# Substitutions in a minibinder against an Rrf2 family regulator

## The starting design

The starting design is a 92-residue helical minibinder that lies against an Rrf2 family transcriptional regulator from Spirochaetales. All structures and binding outcomes described here are computed, not measured.

Target sequence: MVRMSKSVEYAMIAIAYVASRDGLVRAREIASQLDLPAGLLAKILQRLAVAGILSSEQGAHGGYRIARDPDTVSFLELSEAVDGRFRFAPCADPDECERRSQCTVAGPVHELGDRISDVLASVTIGALLAPSEVTK

Starting binder sequence: GYKELLRELANALKSILKIVFRIAIIFKDNSKAYEIAEEIEEKLLDALRDVLKDVDEEELKKILEELRKEMNEDSEYREVKEEAKRLKKKKG

Predicted complex (target, then binder):
């Protein structure tokens, strides 16, 4: 998939909300407070917990909390946790690209995909969510 | 040729930048998110120049202009970016 989905946006918003709260936050509270689709949000939170970005606890007092400092989680890691591996082009098989003599398209496409991934890996979600530190 | 690559790049950039601009709209300090969006665009354009280093300079300029045009034709992208800019001014 070439596009980054709205699920990544919802994940960012959910993480910011959870980080602003003391203690565990229920999925229902996040969905209600942020006016997000509840069913989709629940799946996103589970994926974030599986990836170790959030932690979950079960039971009557259960919910989600921050497991990793957002300054240690890259935008690429977040995207892959929610949407799966980020791929720029459909034909990213290097073996098929090298066998075709019209490599002017396949070569640049593969390299560009790697560069996009590198850029996304260089940006942390903490940087995206933090208030400006610059004095006015 | 490069038209399909250009369209896929424009789609990827728009999807990334829409998310960053929406984050800036939601969180009342949008100057940082806006700066990061510009940094991402610049880094991706630099990557494109690097990948196309064997292309002559005039053709590269044309490719970059077409990319910018493709992105700006997306009304949702324009609207989100303009909203982020407007909120930045209200906070300044």
């Amino acid at each position: 998939m070439v596009r980054m989905s709205k699920s990544v946006e919802y994940a960012m918003i959910a993480i910011a909300y959870v980080a602003s709260r003391d203690g565990l936050v229920r999925a229902r509270e996040i969905a209600s407070q942020l006016d997000l689709p509840a069913g989709l949000l629940a799946k996103i939170l589970q994926r974030l917990a599986v990836a170790g970005i959030l932690s979950s606890e079960q039971g009557a007092h259960g919910g989600y909390r921050i497991a990793r400092d957002p300054d240690t989680v890259s935008f690429l890691e977040l995207s892959e946790a929610v949407d799966g591996r980020f791929r720029f082009a459909p034909c990213a098989d290097p073996d098929e690209c090298e066998r075709r003599s019209q490599c002017t398209v396949a070569g640049p496409v593969h390299e560009l995909g790697d560069r996009i991934s590198d850029v996304l890996a260089s940006v942390t979600i903490g940087a995206l969510l933090a208030p400006s530190e610059v004095t006015k | 040729g490069y038209k399909e690559l250009l369209r896929e790049l424009a789609n990827a950039l728009k999807s990334i930048l829409k998310i960053v601009f929406r984050i800036a709209i939601i969180f009342k300090d949008n100057s940082k998110a806006y700066e990061i969006a510009e940094e991402i665009e610049e880094k991706l354009l630099d990557a494109l120049r690097d990948v196309l280093k064997d292309v002559d300079e005039e053709e590269l300029k044309k490719i970059l202009e077409e990319l910018r045009k493709e992105m700006n034709e997306d009304s949702e992208y324009r609207e989100v970016k303009e909203e982020a800019k407007r909120l930045k001014k209200k906070k300044g």

Binder helix 1 runs from the target's Phe88, past Met4 and Phe75, to Ile13 and Ala16. Helix 2 covers target residues from Pro108 to Leu128. The interface is largely nonpolar, with salt bridges from binder Arg22 to target Glu9 and from binder Asp50 to target Arg115.

Each mutant is made from, and compared with, the parent, meaning the best design so far. Substitutions are always in the binder and are kept only where stated.

## Arg22 to Leu

The Arg22 to Leu mutant is predicted to behave as a weaker binder than the parent. Leucine in helix 1 still rests against target Glu9 but cannot form a salt bridge. Binder Lys18 takes over that pairing, apparently without making up the loss.

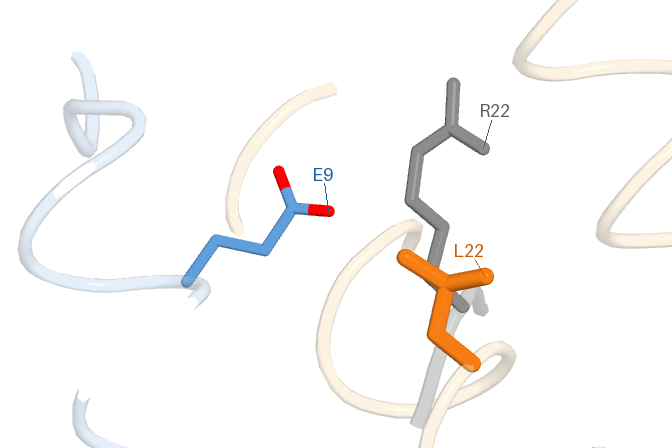
Arg22 to Leu beside target Glu9, with the old side chain gray, the new one orange and target residues blue. Only one of the repeated predictions is pictured each time, with dashes for its possible hydrogen bonds; a bond that most other predictions lack is treated as absent in the text.

## Glu8 to Gln and Arg22 to Met

With Gln8 and Met22 in helix 1, predicted affinity is lower. Gln8 only grazes target Phe88, where glutamate packed, and Met22 gives up the salt bridge to target Glu9. The lost charge pair may again matter, although neither substitution is isolated.

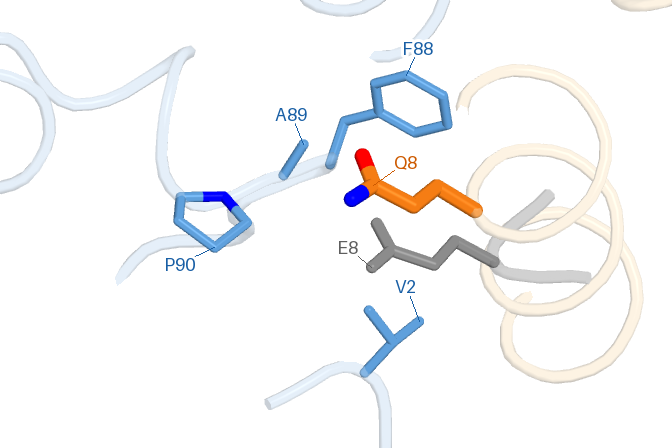
Glu8 to Gln near target Phe88, Ala89 and Pro90.

## Ser15 to Phe, Val20 to Gly and Val51 to Asn

The modelled interaction of this triple mutant loses much of the parent's strength. Phe15 reaches more target surface but forfeits serine's hydrogen bond to the target's Met4 backbone, and the binder shifts. Gly20 lacks a side chain to hold target Phe75 and Leu128, while polar Asn51 in helix 2 leaves target Pro108 and Glu111. Any of these could contribute.

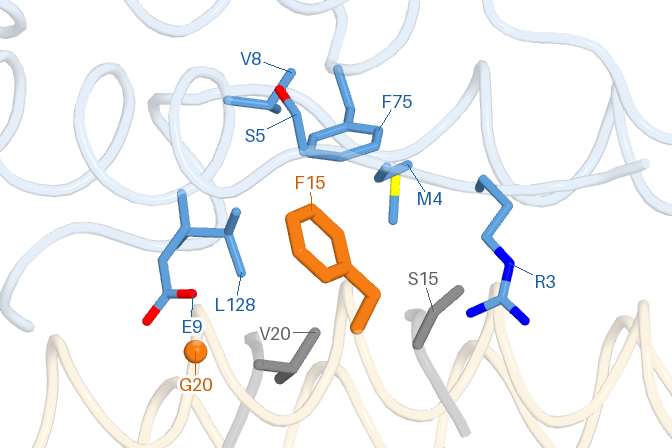
Ser15 to Phe and Val20 to Gly among target Met4, Val8, Phe75 and Leu128.

## Val20 to Ile

When Val20 becomes Ile, predicted binding persists about unchanged. Both branched side chains sit on target Phe75 and Leu128, so this helix 1 site seems to accept an extra carbon without benefit.

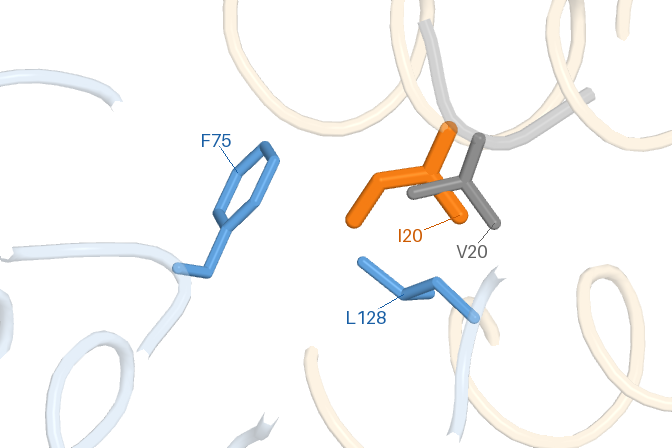
Val20 to Ile with target Phe75 and Leu128.

## Leu44 to Glu and Glu76 to Arg

Modelling suggests that the binder loses a great deal of affinity with Glu44 and Arg76. Leu44 in helix 2 covers target Ile116 and Val119; glutamate keeps only Ile116, and a charge on this nonpolar patch is probably costly. Arg76 in helix 4 also loses glutamate's faint contact with target Lys6, which it could repel.

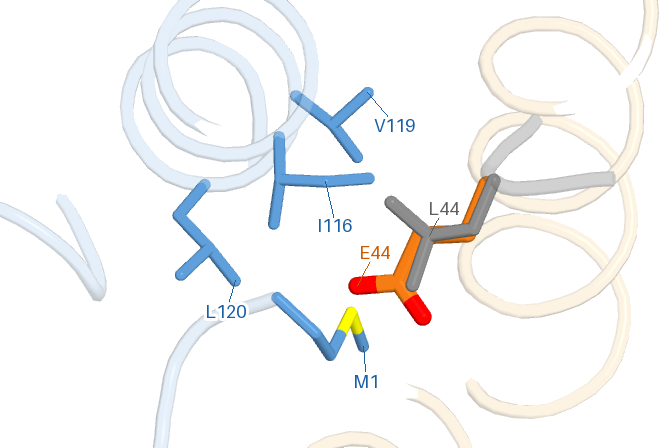
Leu44 to Glu near target Ile116, Val119 and Leu120.

## Glu8 to Lys

Given Lys in place of Glu8, the binder is expected to bind much as before. The side chain moves from target Phe88 to Met1, and binder Leu5 and Leu9 also leave Phe88. Position 8 appears not to need a negative charge.

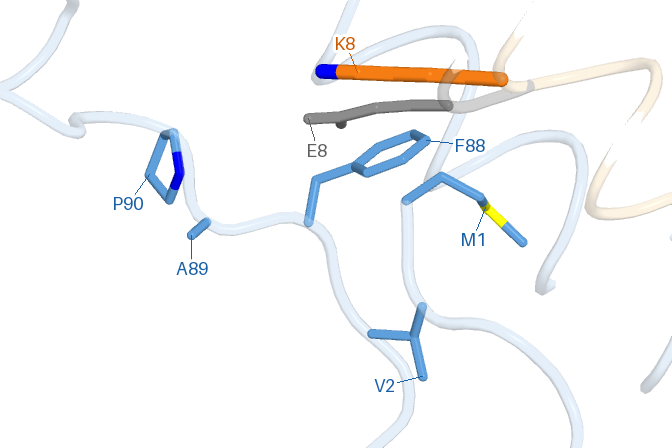
Glu8 to Lys near target Met1, Val2 and Phe88.

## Leu48 to Asp and Asp50 to Glu

This helix 2 mutant is predicted to be a severely compromised binder, and it cannot be placed reliably on the target. In the parent, Leu48 only brushes target Leu112, while Asp50 pairs with target Arg115. Glu50 conserves the charge, so Asp48 is the likelier cause, perhaps by disturbing the binder's own packing.

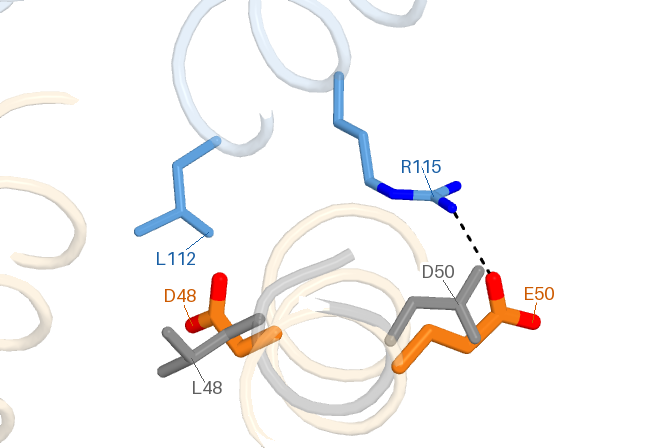
Leu48 to Asp and Asp50 to Glu with target Leu112 and Arg115.

## Ile23 to Arg and Asp46 to Asn

Computed affinity is lower with Arg23 and Asn46. Arginine in helix 1 trades packing on target Met12 for a hydrogen bond to the target's Leu128 backbone, possibly a poor exchange in nonpolar surroundings. Asn46 in helix 2 loses a marginal contact with target Arg115.

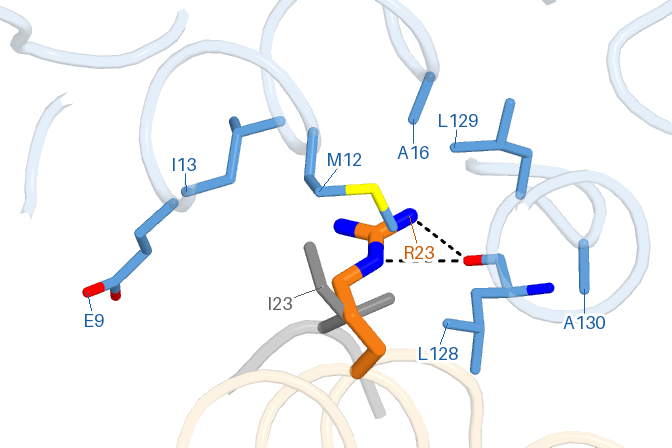
Ile23 to Arg near target Met12, Ile13 and Leu128.

## Asp29 to Leu, Ile36 to Phe and Asp46 to Gln

The predicted interaction weakens with these three substitutions. Ile36 in helix 2 meets target Val123, Ala127 and Leu128, whereas Phe36 retains only Val123, suggesting that the ring fits poorly. Loop residue 29 stays peripheral, and Gln46 makes no lasting target contact.

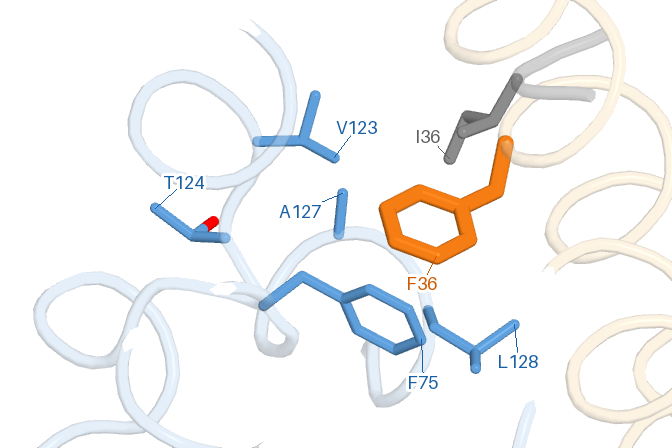
Ile36 to Phe near target Val123, Ala127 and Leu128.

## Ile36 to Val

When Ile36 becomes Val, binding should strengthen according to the model, and this mutant becomes the parent. Valine keeps target Val123 and Leu128 but releases Ala127. The smaller side chain may let helix 1 settle differently, since binder Ile16 exchanges target Leu120 for Ile116 and binder Ile19 reaches target Ser5 and Lys6. Other contacts are lost, so this explanation is tentative.

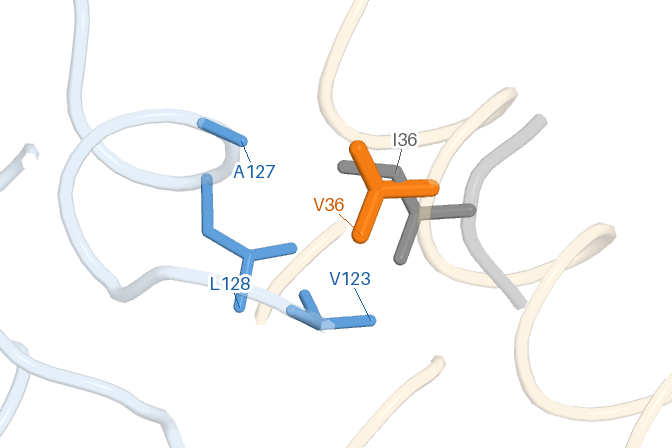
Ile36 to Val with target Val123, Ala127 and Leu128.

## Glu8 to Met and Arg22 to Lys

Modelling suggests that the binder gains affinity with Met8 and Lys22, and both are carried forward. The binder shifts, and residue 8 moves from target Met1 to Val109 and Leu112, a nonpolar surface suited to methionine. Lys22 preserves the salt bridge to target Glu9 and adds packing on target Ile13. Their contributions cannot be separated.

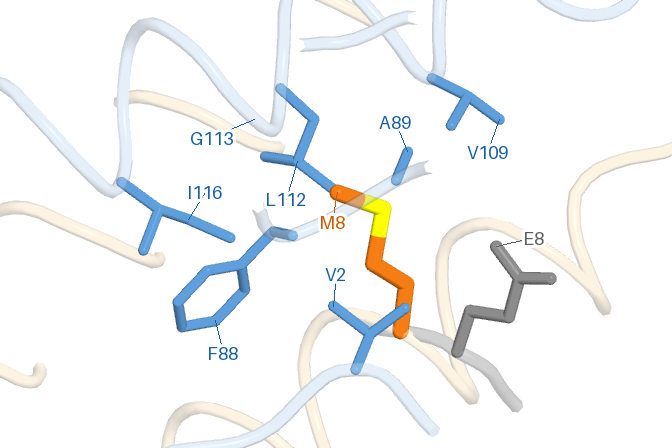
Glu8 to Met near target Phe88, Val109 and Leu112, with the old binder laid onto the new pose.

## Arg7 to Lys

With Arg7 changed to Lys, the binder is predicted to bind about as well as the parent. The charge is conserved, and neither side chain at this helix 1 position stays in contact with the target.

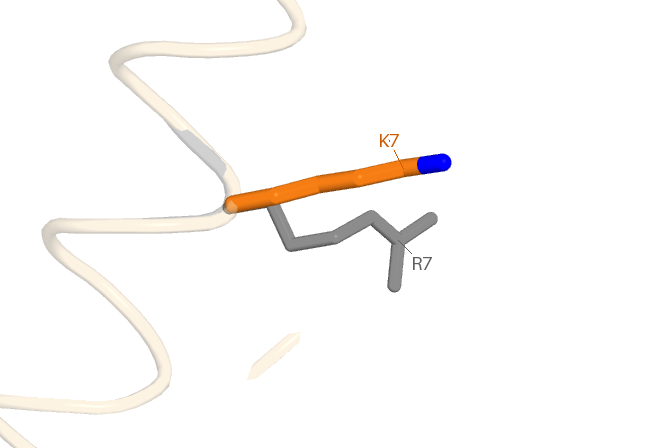
Arg7 to Lys, with no target residue close enough to be drawn.

## Ala12 to Leu, Val20 to Phe and Asn30 to Ile

This triple mutant is predicted to behave as an improved binder and becomes the parent. Ala12 in helix 1 touches only target Ile116; leucine also reaches Val2, Arg3, Met4, Phe86 and Phe88. Phe20 adds target Met12 to Phe75 and Leu128, and binder Asn11 gains a hydrogen bond to the target's Val2 backbone. Loop residue 30 stays off the target. Fuller nonpolar packing at 12 and 20 is a plausible cause, although no substitution is isolated.

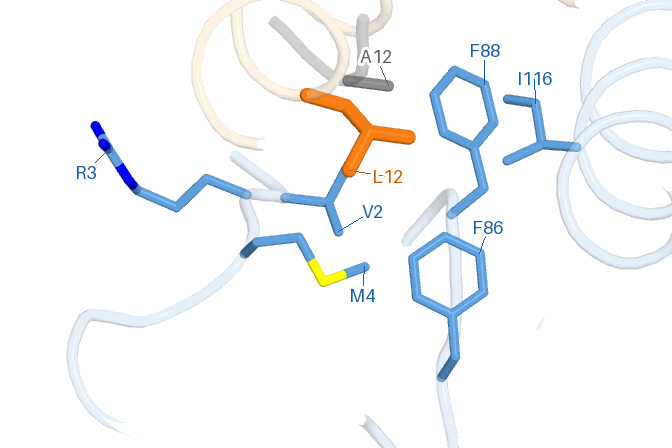
Ala12 to Leu among target Val2, Met4, Phe86, Phe88 and Ile116.

## Ser15 to Tyr and Ile30 to Met

Predicted affinity falls with Tyr15 and Met30. Tyrosine still touches target Met4 but loses the hydrogen bond to its backbone, and binder Asn11 loses its bond to target Val2. Met30 merely skims target Leu129 to Pro131. As with Phe15, a ring seems ill suited to this site.

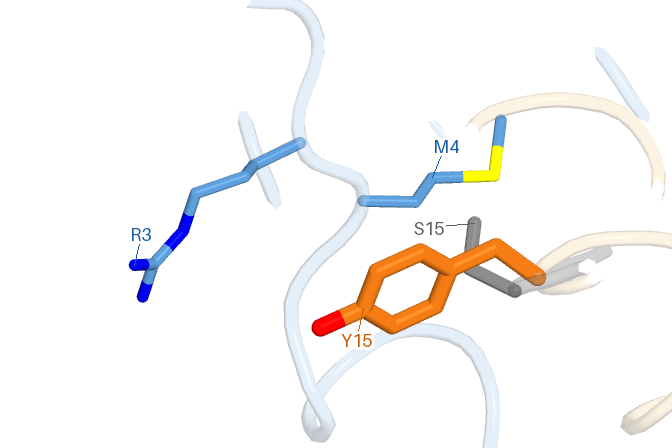
Ser15 to Tyr beside target Arg3 and Met4.

## Ala33 to Ser

The modelled interaction of the Ala33 to Ser mutant keeps roughly the parent's strength. Both small side chains in helix 2 only graze target Leu128, so the added hydroxyl probably matters little.

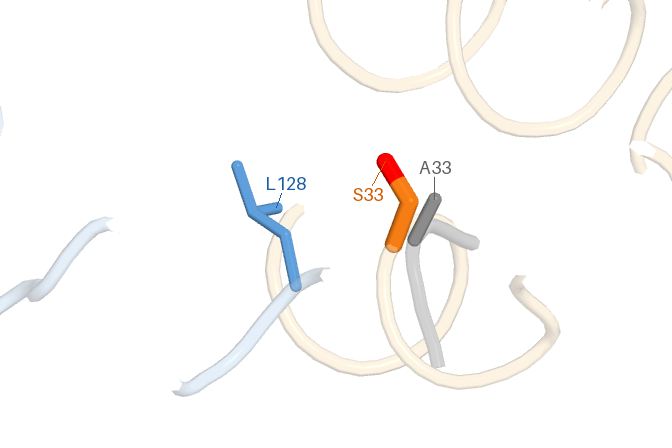
Ala33 to Ser near target Leu128.

## Arg7 to Lys, Leu44 to Phe and Arg86 to Glu

When these substitutions are combined, predicted binding stays about level. Phe44 retains target Ile116 and Val119 and adds Leu120, preserving the nonpolar character that glutamate lacked. Lys7 loosens a contact with target Met1 that Arg7 makes in this parent, and residue 86 in helix 4 remains off the interface.

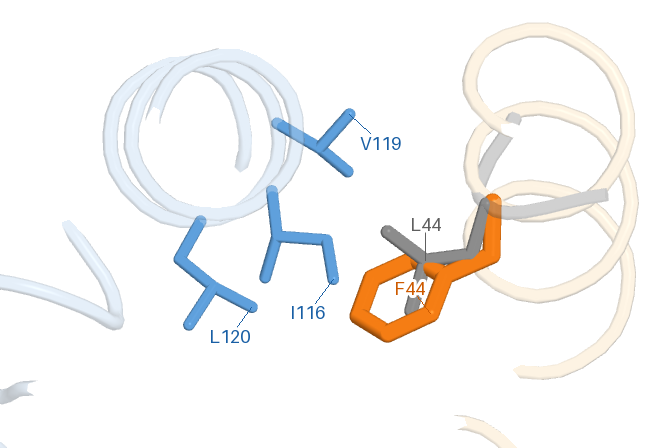
Leu44 to Phe with target Ile116, Val119 and Leu120.

## Asn11 to Asp and Ile26 to Leu

Modelling suggests that the binder loses affinity with Asp11 and Leu26, both in helix 1. Residue 26 packs on target Ile13 either way. Asp11 loses the packing on target Met1 and the hydrogen bond to the Val2 backbone, perhaps because it lacks asparagine's donor group, making it the likelier cause.

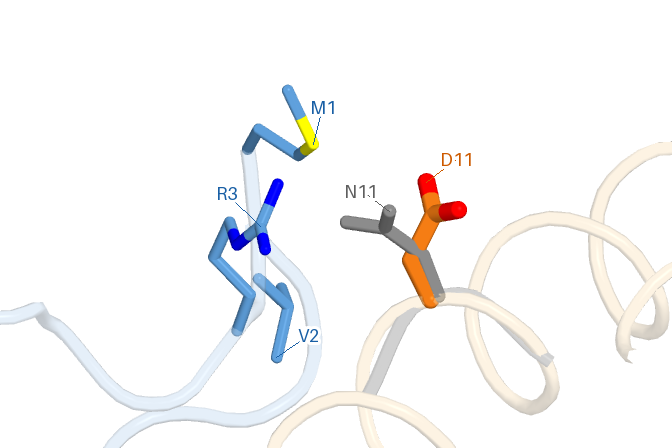
Asn11 to Asp near target Met1, Val2 and Arg3.

## Leu9 to His, Lys43 to Val and Val51 to Ile

Given these three substitutions, the binder is expected to bind less well. Val43 keeps target Val119, and Ile51 keeps target Pro108, Glu111 and Leu112. His9 in helix 1 presses on target Leu112 and Ile116, which leucine only brushes. Its polarity may be unfavorable there, but the contacts give no clear explanation.

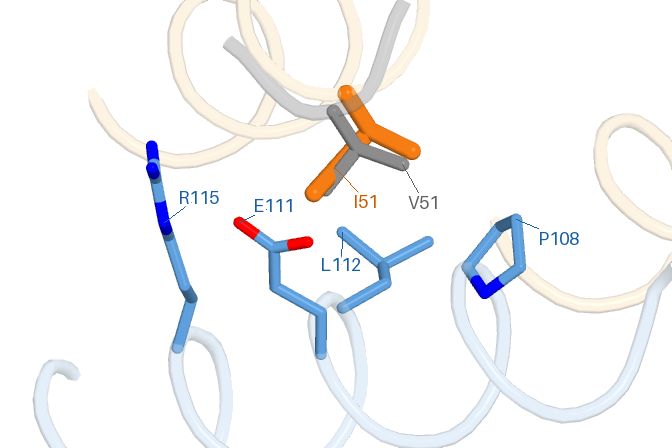
Val51 to Ile with target Pro108, Glu111 and Leu112.

## Asp29 to His, Leu44 to Phe and Lys69 to Arg

This mutant is predicted to behave much like the parent. Phe44 again extends to target Leu120 with no net gain for the mutant. His29 leaves target Val134 and only skims Ser132, while residue 69 in helix 3 stays away from the target.

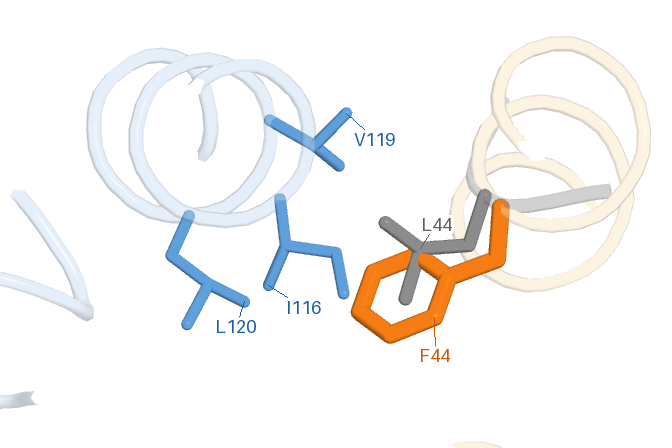
Leu44 to Phe beside target Ile116, Val119 and Leu120.

## The final design

The best design carries Glu8 to Met, Ala12 to Leu, Val20 to Phe, Arg22 to Lys, Asn30 to Ile and Ile36 to Val. It is predicted to bind far better than the starting design, with a confidently modelled interface.

Final binder sequence: GYKELLRMLANLLKSILKIFFKIAIIFKDISKAYEVAEEIEEKLLDALRDVLKDVDEEELKKILEELRKEMNEDSEYREVKEEAKRLKKKKG

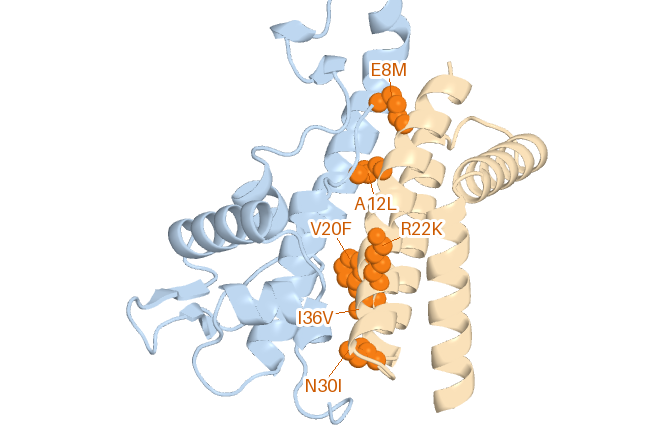
The final complex, with the target pale blue, the binder pale orange and side chains that differ from the start as orange spheres.

## What the target favors

The predictions favor nonpolar side chains along binder helices 1 and 2. In the best design, Met8 and Leu12 cover the region around target Phe88, while Ile16, Ile19, Phe20 and Ile23 span target Met4, Met12, Phe75 and Leu128. Position 44 accepts Leu or Phe against target Ile116 and Val119, and Val51 sits by target Leu112. Position 36 does better with Val than with Ile.

The favored polar contacts are hydrogen bonds from Asn11 and Ser15 to the target's N-terminal backbone, and a positive residue at 22 facing target Glu9. Binder Lys32, Asp50 and Glu76 also pair with target Glu133, Arg115 and Lys6, respectively, although their separate value is untested.

The predictions argue against an uncharged residue at 22. With less certainty, because the substitutions come in combinations, they also disfavor rings at 15 or 36, glycine at 20, aspartate at 11, and charges at 23, 44 or 48.